# Editing a minibinder against an Acidovorax metallopeptidase domain protein

The target is an M10 family metallopeptidase C-terminal domain-containing protein from an unclassified Acidovorax, possibly just one domain of it: VVNALNVNLTGSADSNLLTGGDGANLLSGQGGNDTLVGGLGKDTLDGGAGSDRFVFSTAPSVGNVDTITDFQSGVDVIALSASVYAGLGAAGDTVGLSANLIYSSVTGVLAYDADGAGVGAAVQIALLGTSTHPATLAADFVLI

The starting design is a 93-residue minibinder: SEFPVRVDEDDNTLVVSDPDGLTVEADLNDAANASDPLTVERSDGTTLQITVKRDGPNTFTITIIDLNTGTTRKIEVTLSDDRRRVKVDIEID

This is the structural model for those sequences.
């Protein structure tokens, strides 16, 4: 359908798991240590206070680039499916940026390049921040 | 249980919430007829599946399914033409 009804979901002060649908969703965790799964569609993910986890388990494409509005390096994590994002390591690993996982603090663009230094172009996974972006990223990625 | 329903005139949204701060919002200007399902899992293990359906220009059904028990709550919302009055009917299966 041309436009699924867009629905926003705001969690409670407790730790919540919020899972969006295929439409463009705003998911807000508020307080607590939350897990946000945008799903398909261009979602906006706001972890809120606490140590939050942003899950990406679908193949990256232009149509499903999510925005994480408040990512805080060293506090929050980005969870990436090891089978979908091949070449980053094994499930359970904590990893940082590499030839396959690229970030620009000027634009906030986080991208995945399946062949690293090869001829393939990187595909954007997410946008970190809207007007300001994390200046650096640590080993903020967990493979699942 | 209670799901207060209101219209946020600044954002032109239908807002359904509970006392713990869980909130579901739908854009009243959106022409679409239905949302995809969304889920929330609370820290106590309660898992809810939520869908929003537009039944007419001023009528909505919010369906909340407790996935642990199968209990389904349907919250039927009817808005006046100026969207300042809200009528709510709740059906529990």

The site covers short strands and loops near the start of the target chain. The binder's third strand pairs backbone to backbone with the target's Asn8 and Thr10, and its fourth with the target's Leu17 and Thr19. Binder side chains cover the target's Leu5, Val7, Leu9 and Leu18.

Every structure here is computed, and every binding outcome is inferred from those structures, with nothing measured. Each candidate is compared with the working design, the best one so far.

## The third strand and the loop after it

The first candidate modifies the binder through Leu22Ile, and its predicted affinity rises. Leu22, on the third strand, only grazes the target from Leu9 to Ser12, whereas isoleucine packs against the target's Gly11 and Ser12. Branching closer to the backbone suits a strand and may fit better over the shallow surface a glycine leaves. Ile22 enters the working design.

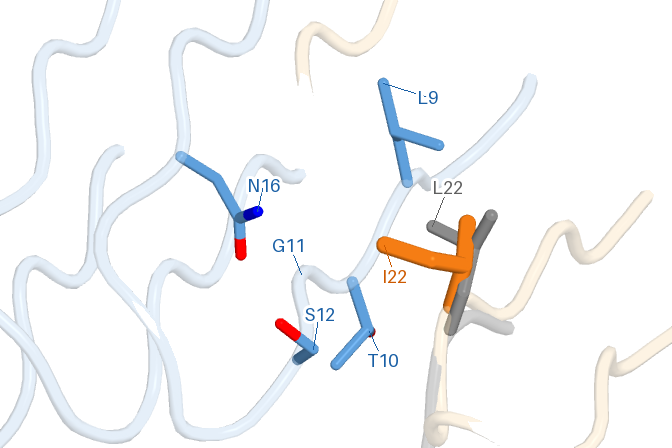
Leu22Ile beside the target's Leu9 to Ser12 and Asn16, with the old side chain gray, the new one orange and target residues blue. The close-ups each come from a single predicted structure, whose polar contacts are dashed; some don't hold up in repeat predictions, and the text doesn't count them.

The Asp30Asn candidate's computed affinity is lower than the working design's. In the binder's loop, Asp30 rests on the target's Leu5 and hydrogen-bonds to the backbone of its Asn6. Asparagine keeps the packing but loses the bond, plausibly because a neutral amide is a weaker acceptor than a carboxylate. Asp30 stays.

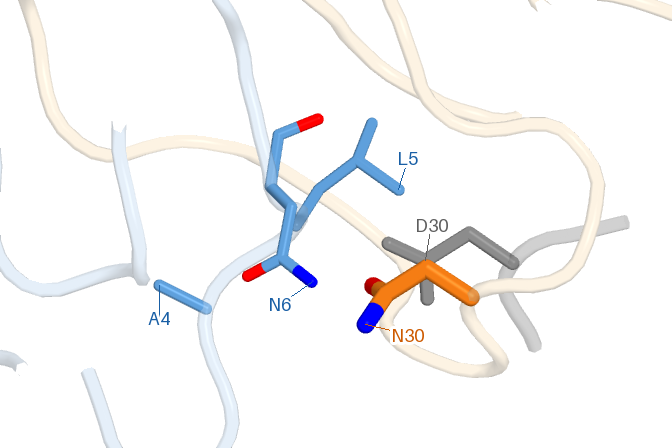
Asp30Asn with the target's Ala4, Leu5 and Asn6.

## The end of the fourth strand

Introduce Glu41Ile and you get a predicted decline in binding. Both residues pair with the backbone of the target's Leu17 and pack against it. With isoleucine, a backbone hydrogen bond to the target's Asn16 disappears, although the binder's Val40 gains contact with the target's Leu9. A longer, polar-tipped side chain may suit this position better, and Glu41 remains.

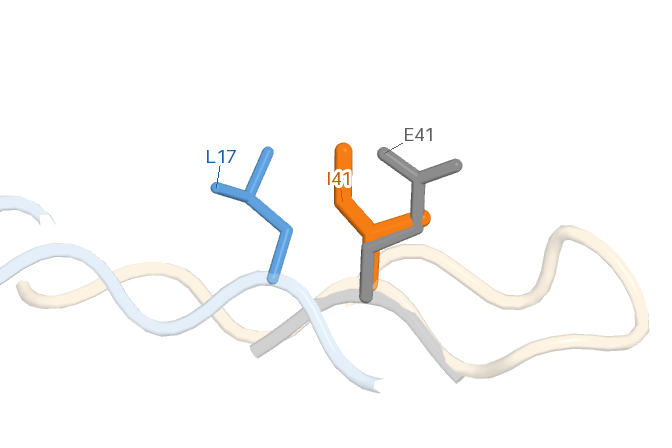
Glu41Ile next to the target's Leu17.

With Ser43Leu, modelled affinity holds about steady. This binder loop residue keeps its backbone pairing with the target's Ser15, and leucine adds packing on the target's Asp14. A hydrocarbon side chain probably gains little from lying against a charged one. The working design keeps serine.

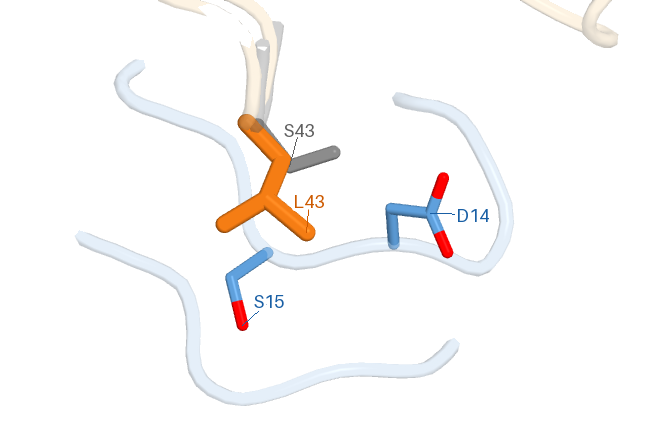
Ser43Leu with the target's Asp14 and Ser15.

## Around the target's Thr10, Leu5 and Thr19

The Thr23Lys/Ala34Arg/Val52Ile candidate has a higher predicted affinity than the working design. Lys23 preserves the backbone pairing with the target's Thr10 and now also packs on it, as lysine's long hydrocarbon stem allows. Arg34 keeps alanine's backbone pairing with the target's Leu5, and Ile52, on the fifth strand, covers the target's Leu5 and Val7 as valine does.

Elsewhere, the binder's Val40 reaches the target's Leu9, while its Ala32 leaves the target's Asn3. No single edit can take the credit, and all three are carried forward.

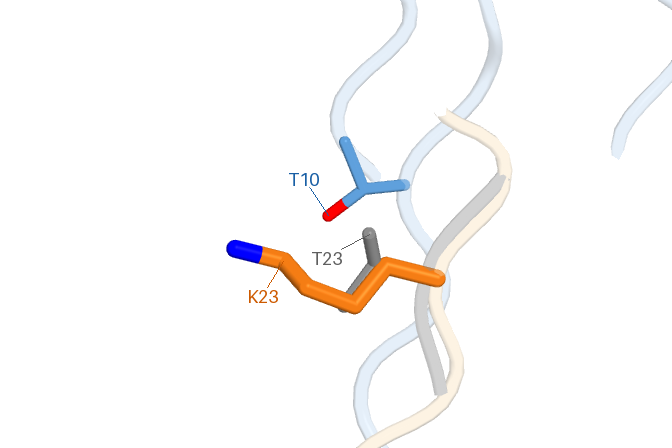
Thr23Lys against the target's Thr10.

Make Ala32Trp/Thr39Ile/Glu41Val and the expected result is weaker binding. In the binder's loop, Trp32 keeps alanine's contact with the target's Leu5 but not with Ala4. Ile39 trades threonine's side-chain hydrogen bond to the target's Thr19 for packing, while Val41 keeps glutamate's contacts.

The binder's Ala26 and Ser35 settle onto the target's Leu5, but its Asp30 loses both that residue and the bond to the target's Asn6. Lost polar contacts may explain the decline, though the edits cannot be separated. None is kept.

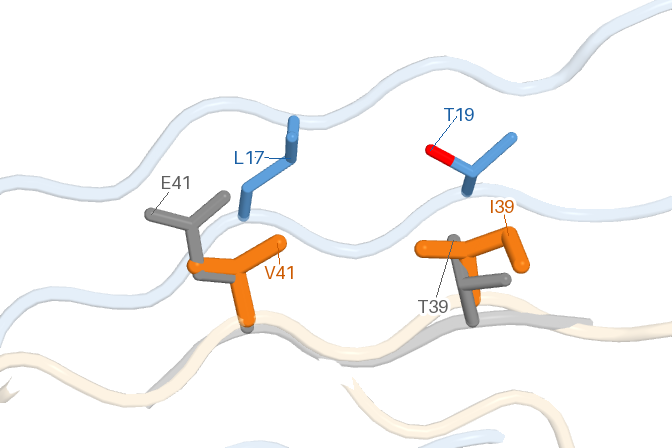
Glu41Val and Thr39Ile with the target's Leu17 and Thr19.

When the binder is modified through Asp30Glu/Arg34Leu/Val40Ala, its computed affinity falls sharply. Glu30 actually adds packing and hydrogen bonding with the target's Asn6, Leu34 retains the backbone pairing with the target's Leu5, and the binder's Ala32 regains the target's Asn3. Ala40, however, touches only the target's Leu9, where valine also reaches Leu18. A gap in this hydrophobic patch is a plausible cause, though not an isolated one. The candidate is set aside.

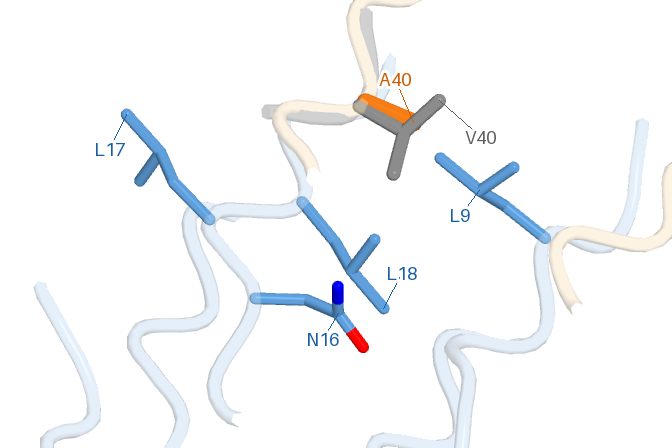
Val40Ala among the target's Leu9, Asn16, Leu17 and Leu18.

## Beside the target's Leu17, and away from the site

The Glu41Gln candidate's predicted affinity is about the same as the working design's. Glutamine retains the backbone bonds to the target's Asn16 and Leu17 and the packing on Leu17, and the binder's Ala32 touches the target's Asn3. Since glutamine has glutamate's shape without its charge, the charge seems dispensable here. The working design is unchanged.

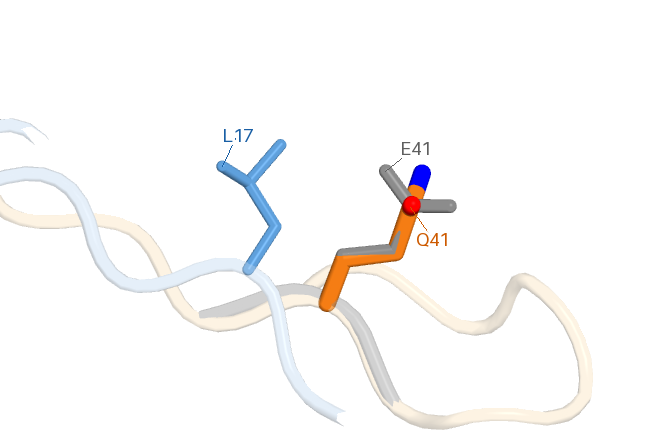
Glu41Gln alongside the target's Leu17.

Introduce Lys87Thr and you get no real shift in modelled binding. Neither residue, on the binder's eighth strand, makes steady contact with the target, so the interface has little reason to respond. The edit is not adopted.

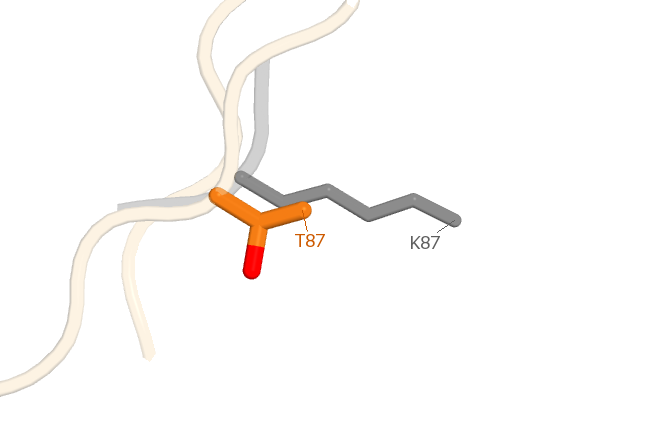
Lys87Thr, with no target residue near enough to be drawn.

## The third strand and the loop at Leu5

With Ile22Glu, predicted affinity drops steeply. Isoleucine packs on the target's Gly11, but the glutamate candidate yields no reliable bound structure, so its contacts are unknown. A likely inference is that a carboxylate, costly to strip of water, is ill suited to a spot that accommodates leucine and isoleucine. Ile22 stays.

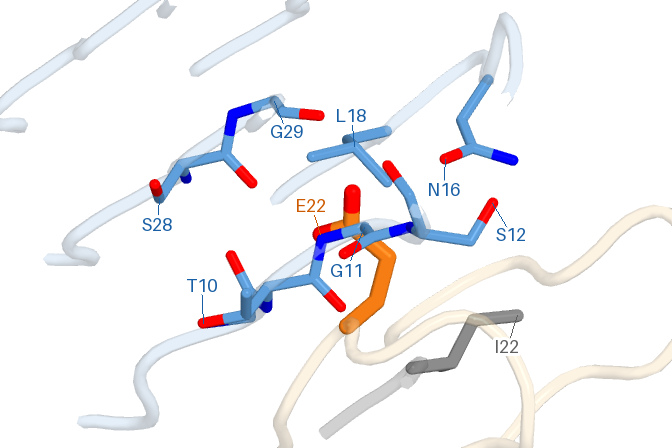
Ile22Glu laid onto the earlier design's pose, near the target's Leu9 to Ser12, Asn16, Leu18, Ser28 and Gly29.

For Asn29Asp/Arg34Ala, computed affinity is roughly that of the working design. Binder position 29 has no lasting target contact either way, and Ala34 pairs with the backbone of the target's Leu5 just as arginine does. The binder's Asp36 slips off the target's Gly21 at no evident cost. Arginine's side chain appears to contribute little at this stage, and neither edit is taken up.

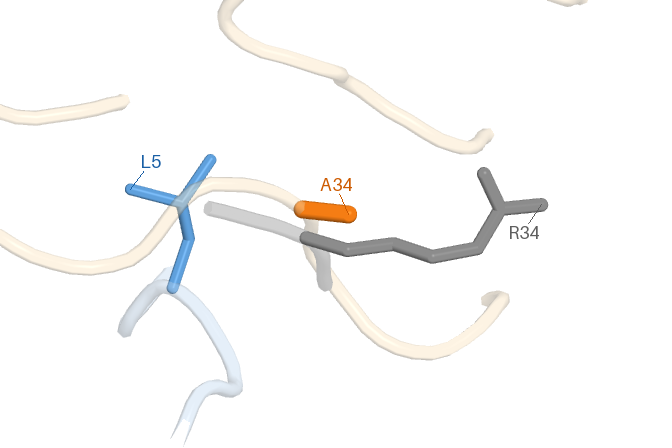
Arg34Ala beside the target's Leu5.

Put in Lys23Leu and you get a large decline in predicted binding. Leucine makes the same backbone pairing and packing with the target's Thr10 as lysine, so the contacts do not explain the loss. This position may prefer a side chain with a polar group, which both threonine and lysine have. Lys23 is retained.

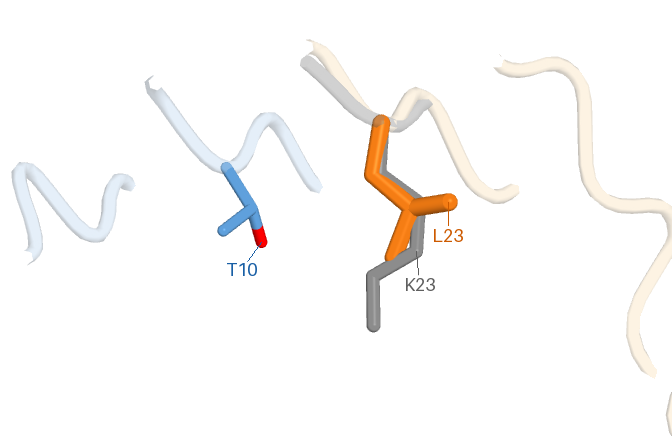
Lys23Leu against the target's Thr10.

## Along the fourth and third strands

The binder is next modified through Ser35Thr/Arg42Leu/Val86Pro, and its modelled affinity falls a long way. No dependable bound structure emerges. In the working design, Ser35 only brushes the target's Leu5 and Val7, Arg42 only brushes its Ser15 and Asn16, and Val86 makes no steady contact.

Proline lacks the backbone NH that strand pairing uses, so Pro86 could disturb the binder's own sheet at the eighth strand. The other edits may also contribute, and all are dropped.

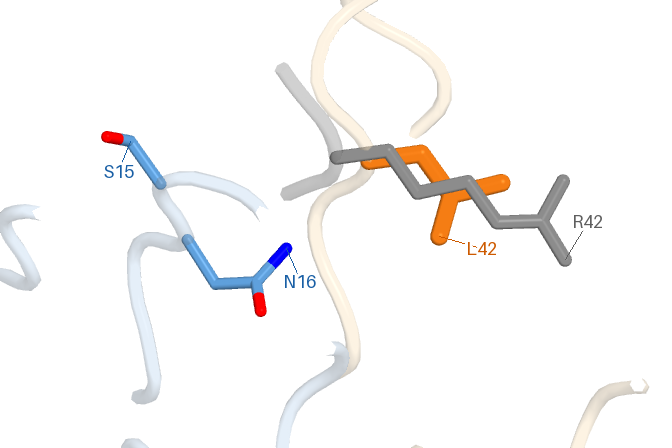
Arg42Leu laid onto the earlier design's pose, by the target's Ser15 and Asn16.

The Lys23Arg/Val24Leu candidate's expected affinity is below the working design's. Arg23 reproduces lysine's contacts with the target's Thr10. Val24 lightly touches the target's Val7 to Leu9, while Leu24 packs on Leu9. The binder's Ile22 gains the target's Ser12, but its Val40 loses the target's Leu9. The larger leucine may crowd out Val40, although arginine could share the blame. Neither edit is kept.

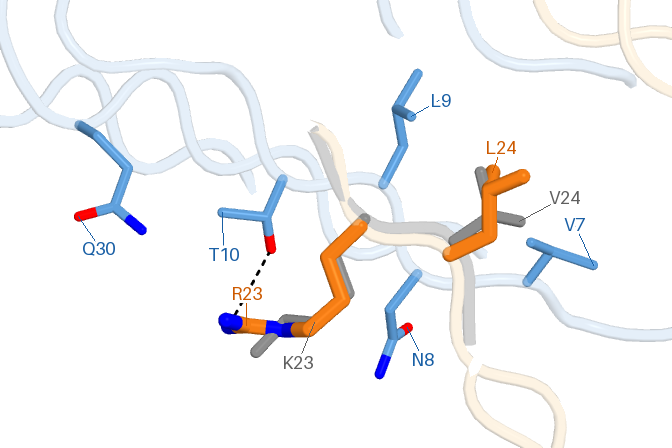
Lys23Arg and Val24Leu with the target's Val7 to Thr10 and Gln30.

Introduce Pro37Thr and you get an improvement in predicted binding. Both residues, on the fourth strand, hardly reach the target's Gly20 and Gly21, and the changes occur nearby. The binder's Arg34 now packs on the target's Ala4 and Leu5, and its Ser35 pairs with the backbone of that leucine. The binder's Ala32 leaves those two residues, and its Asp30 loses the bond to the target's Asn6.

Replacing a rigid proline with a strand-friendly threonine probably lets the preceding loop settle differently. Thr37 joins the working design.

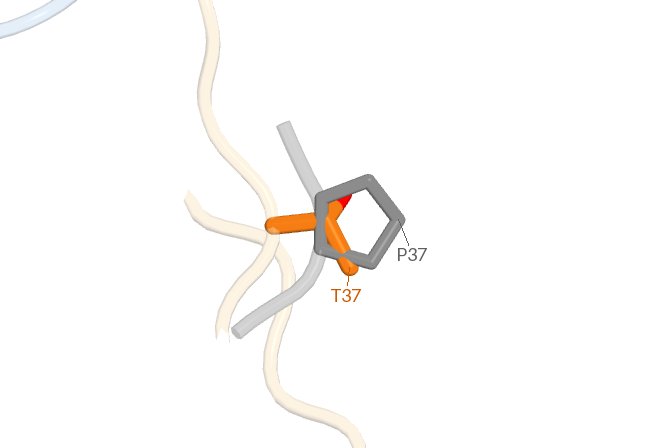
Pro37Thr, with no target residue close enough to be drawn.

With Val24Ala/Glu41Gln, computed affinity rises. Ala24, like valine, only skims the target's Val7 to Leu9, and Gln41 keeps glutamate's contacts with the target's Asn16 and Leu17. The binder's Ile52 gains packing on the target's Val7. Because Glu41Gln alone makes little difference in an earlier design, the smaller residue at 24 may be helping the surfaces close, but it is never tested alone. Both edits are carried forward.

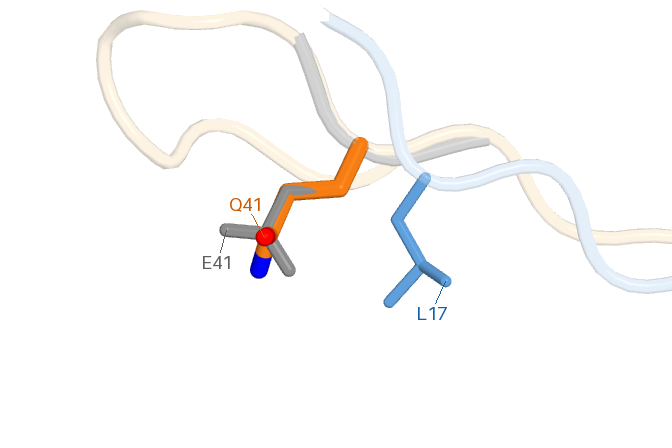
Glu41Gln with the target's Leu17.

## The whole interface

The best design overall carries Leu22Ile/Thr23Lys/Val24Ala/Ala34Arg/Pro37Thr/Glu41Gln/Val52Ile. It is predicted to bind far better than the starting design, with a confidently modelled interface.

Its sequence is: SEFPVRVDEDDNTLVVSDPDGIKAEADLNDAANRSDTLTVQRSDGTTLQITIKRDGPNTFTITIIDLNTGTTRKIEVTLSDDRRRVKVDIEID

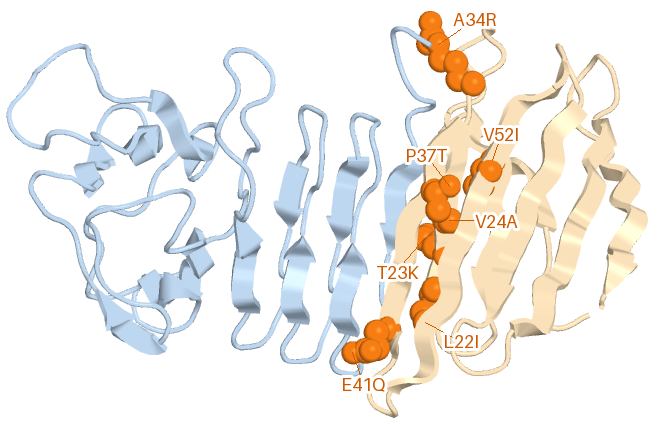
The final complex, with the target pale blue, the binder pale orange and side chains that differ from the start as orange spheres.

The predictions favor a binder that pairs backbones along both sides of the site. Binder residues 23, 25, 27 and 35 meet the target's Thr10, Asn8, Asn6 and Leu5, while 39, 41 and 43 meet its Thr19, Leu17 and Ser15. Between these rows, the binder's hydrophobic Leu38, Val40 and Ile52 cover the target's Leu5, Val7, Leu9 and Leu18. The binder's Asp36 hydrogen-bonds to the target's Asp22, Gly23 and Asn25, despite the like charge on Asp22, but no candidate tests it.

For binder side chains, the predictions favor isoleucine at 22, lysine at 23, threonine over proline at 37, and glutamine or glutamate at 41. Combined edits suggest, less firmly, a small residue at 24, a hydrogen-bonding threonine at 39 and valine over alanine at 40. They argue against glutamate at 22, leucine at 23, isoleucine at 41, asparagine at 30 while that residue bonds to the target, and possibly proline at 86. Extra hydrophobic contact alone is not a dependable route to stronger predicted binding.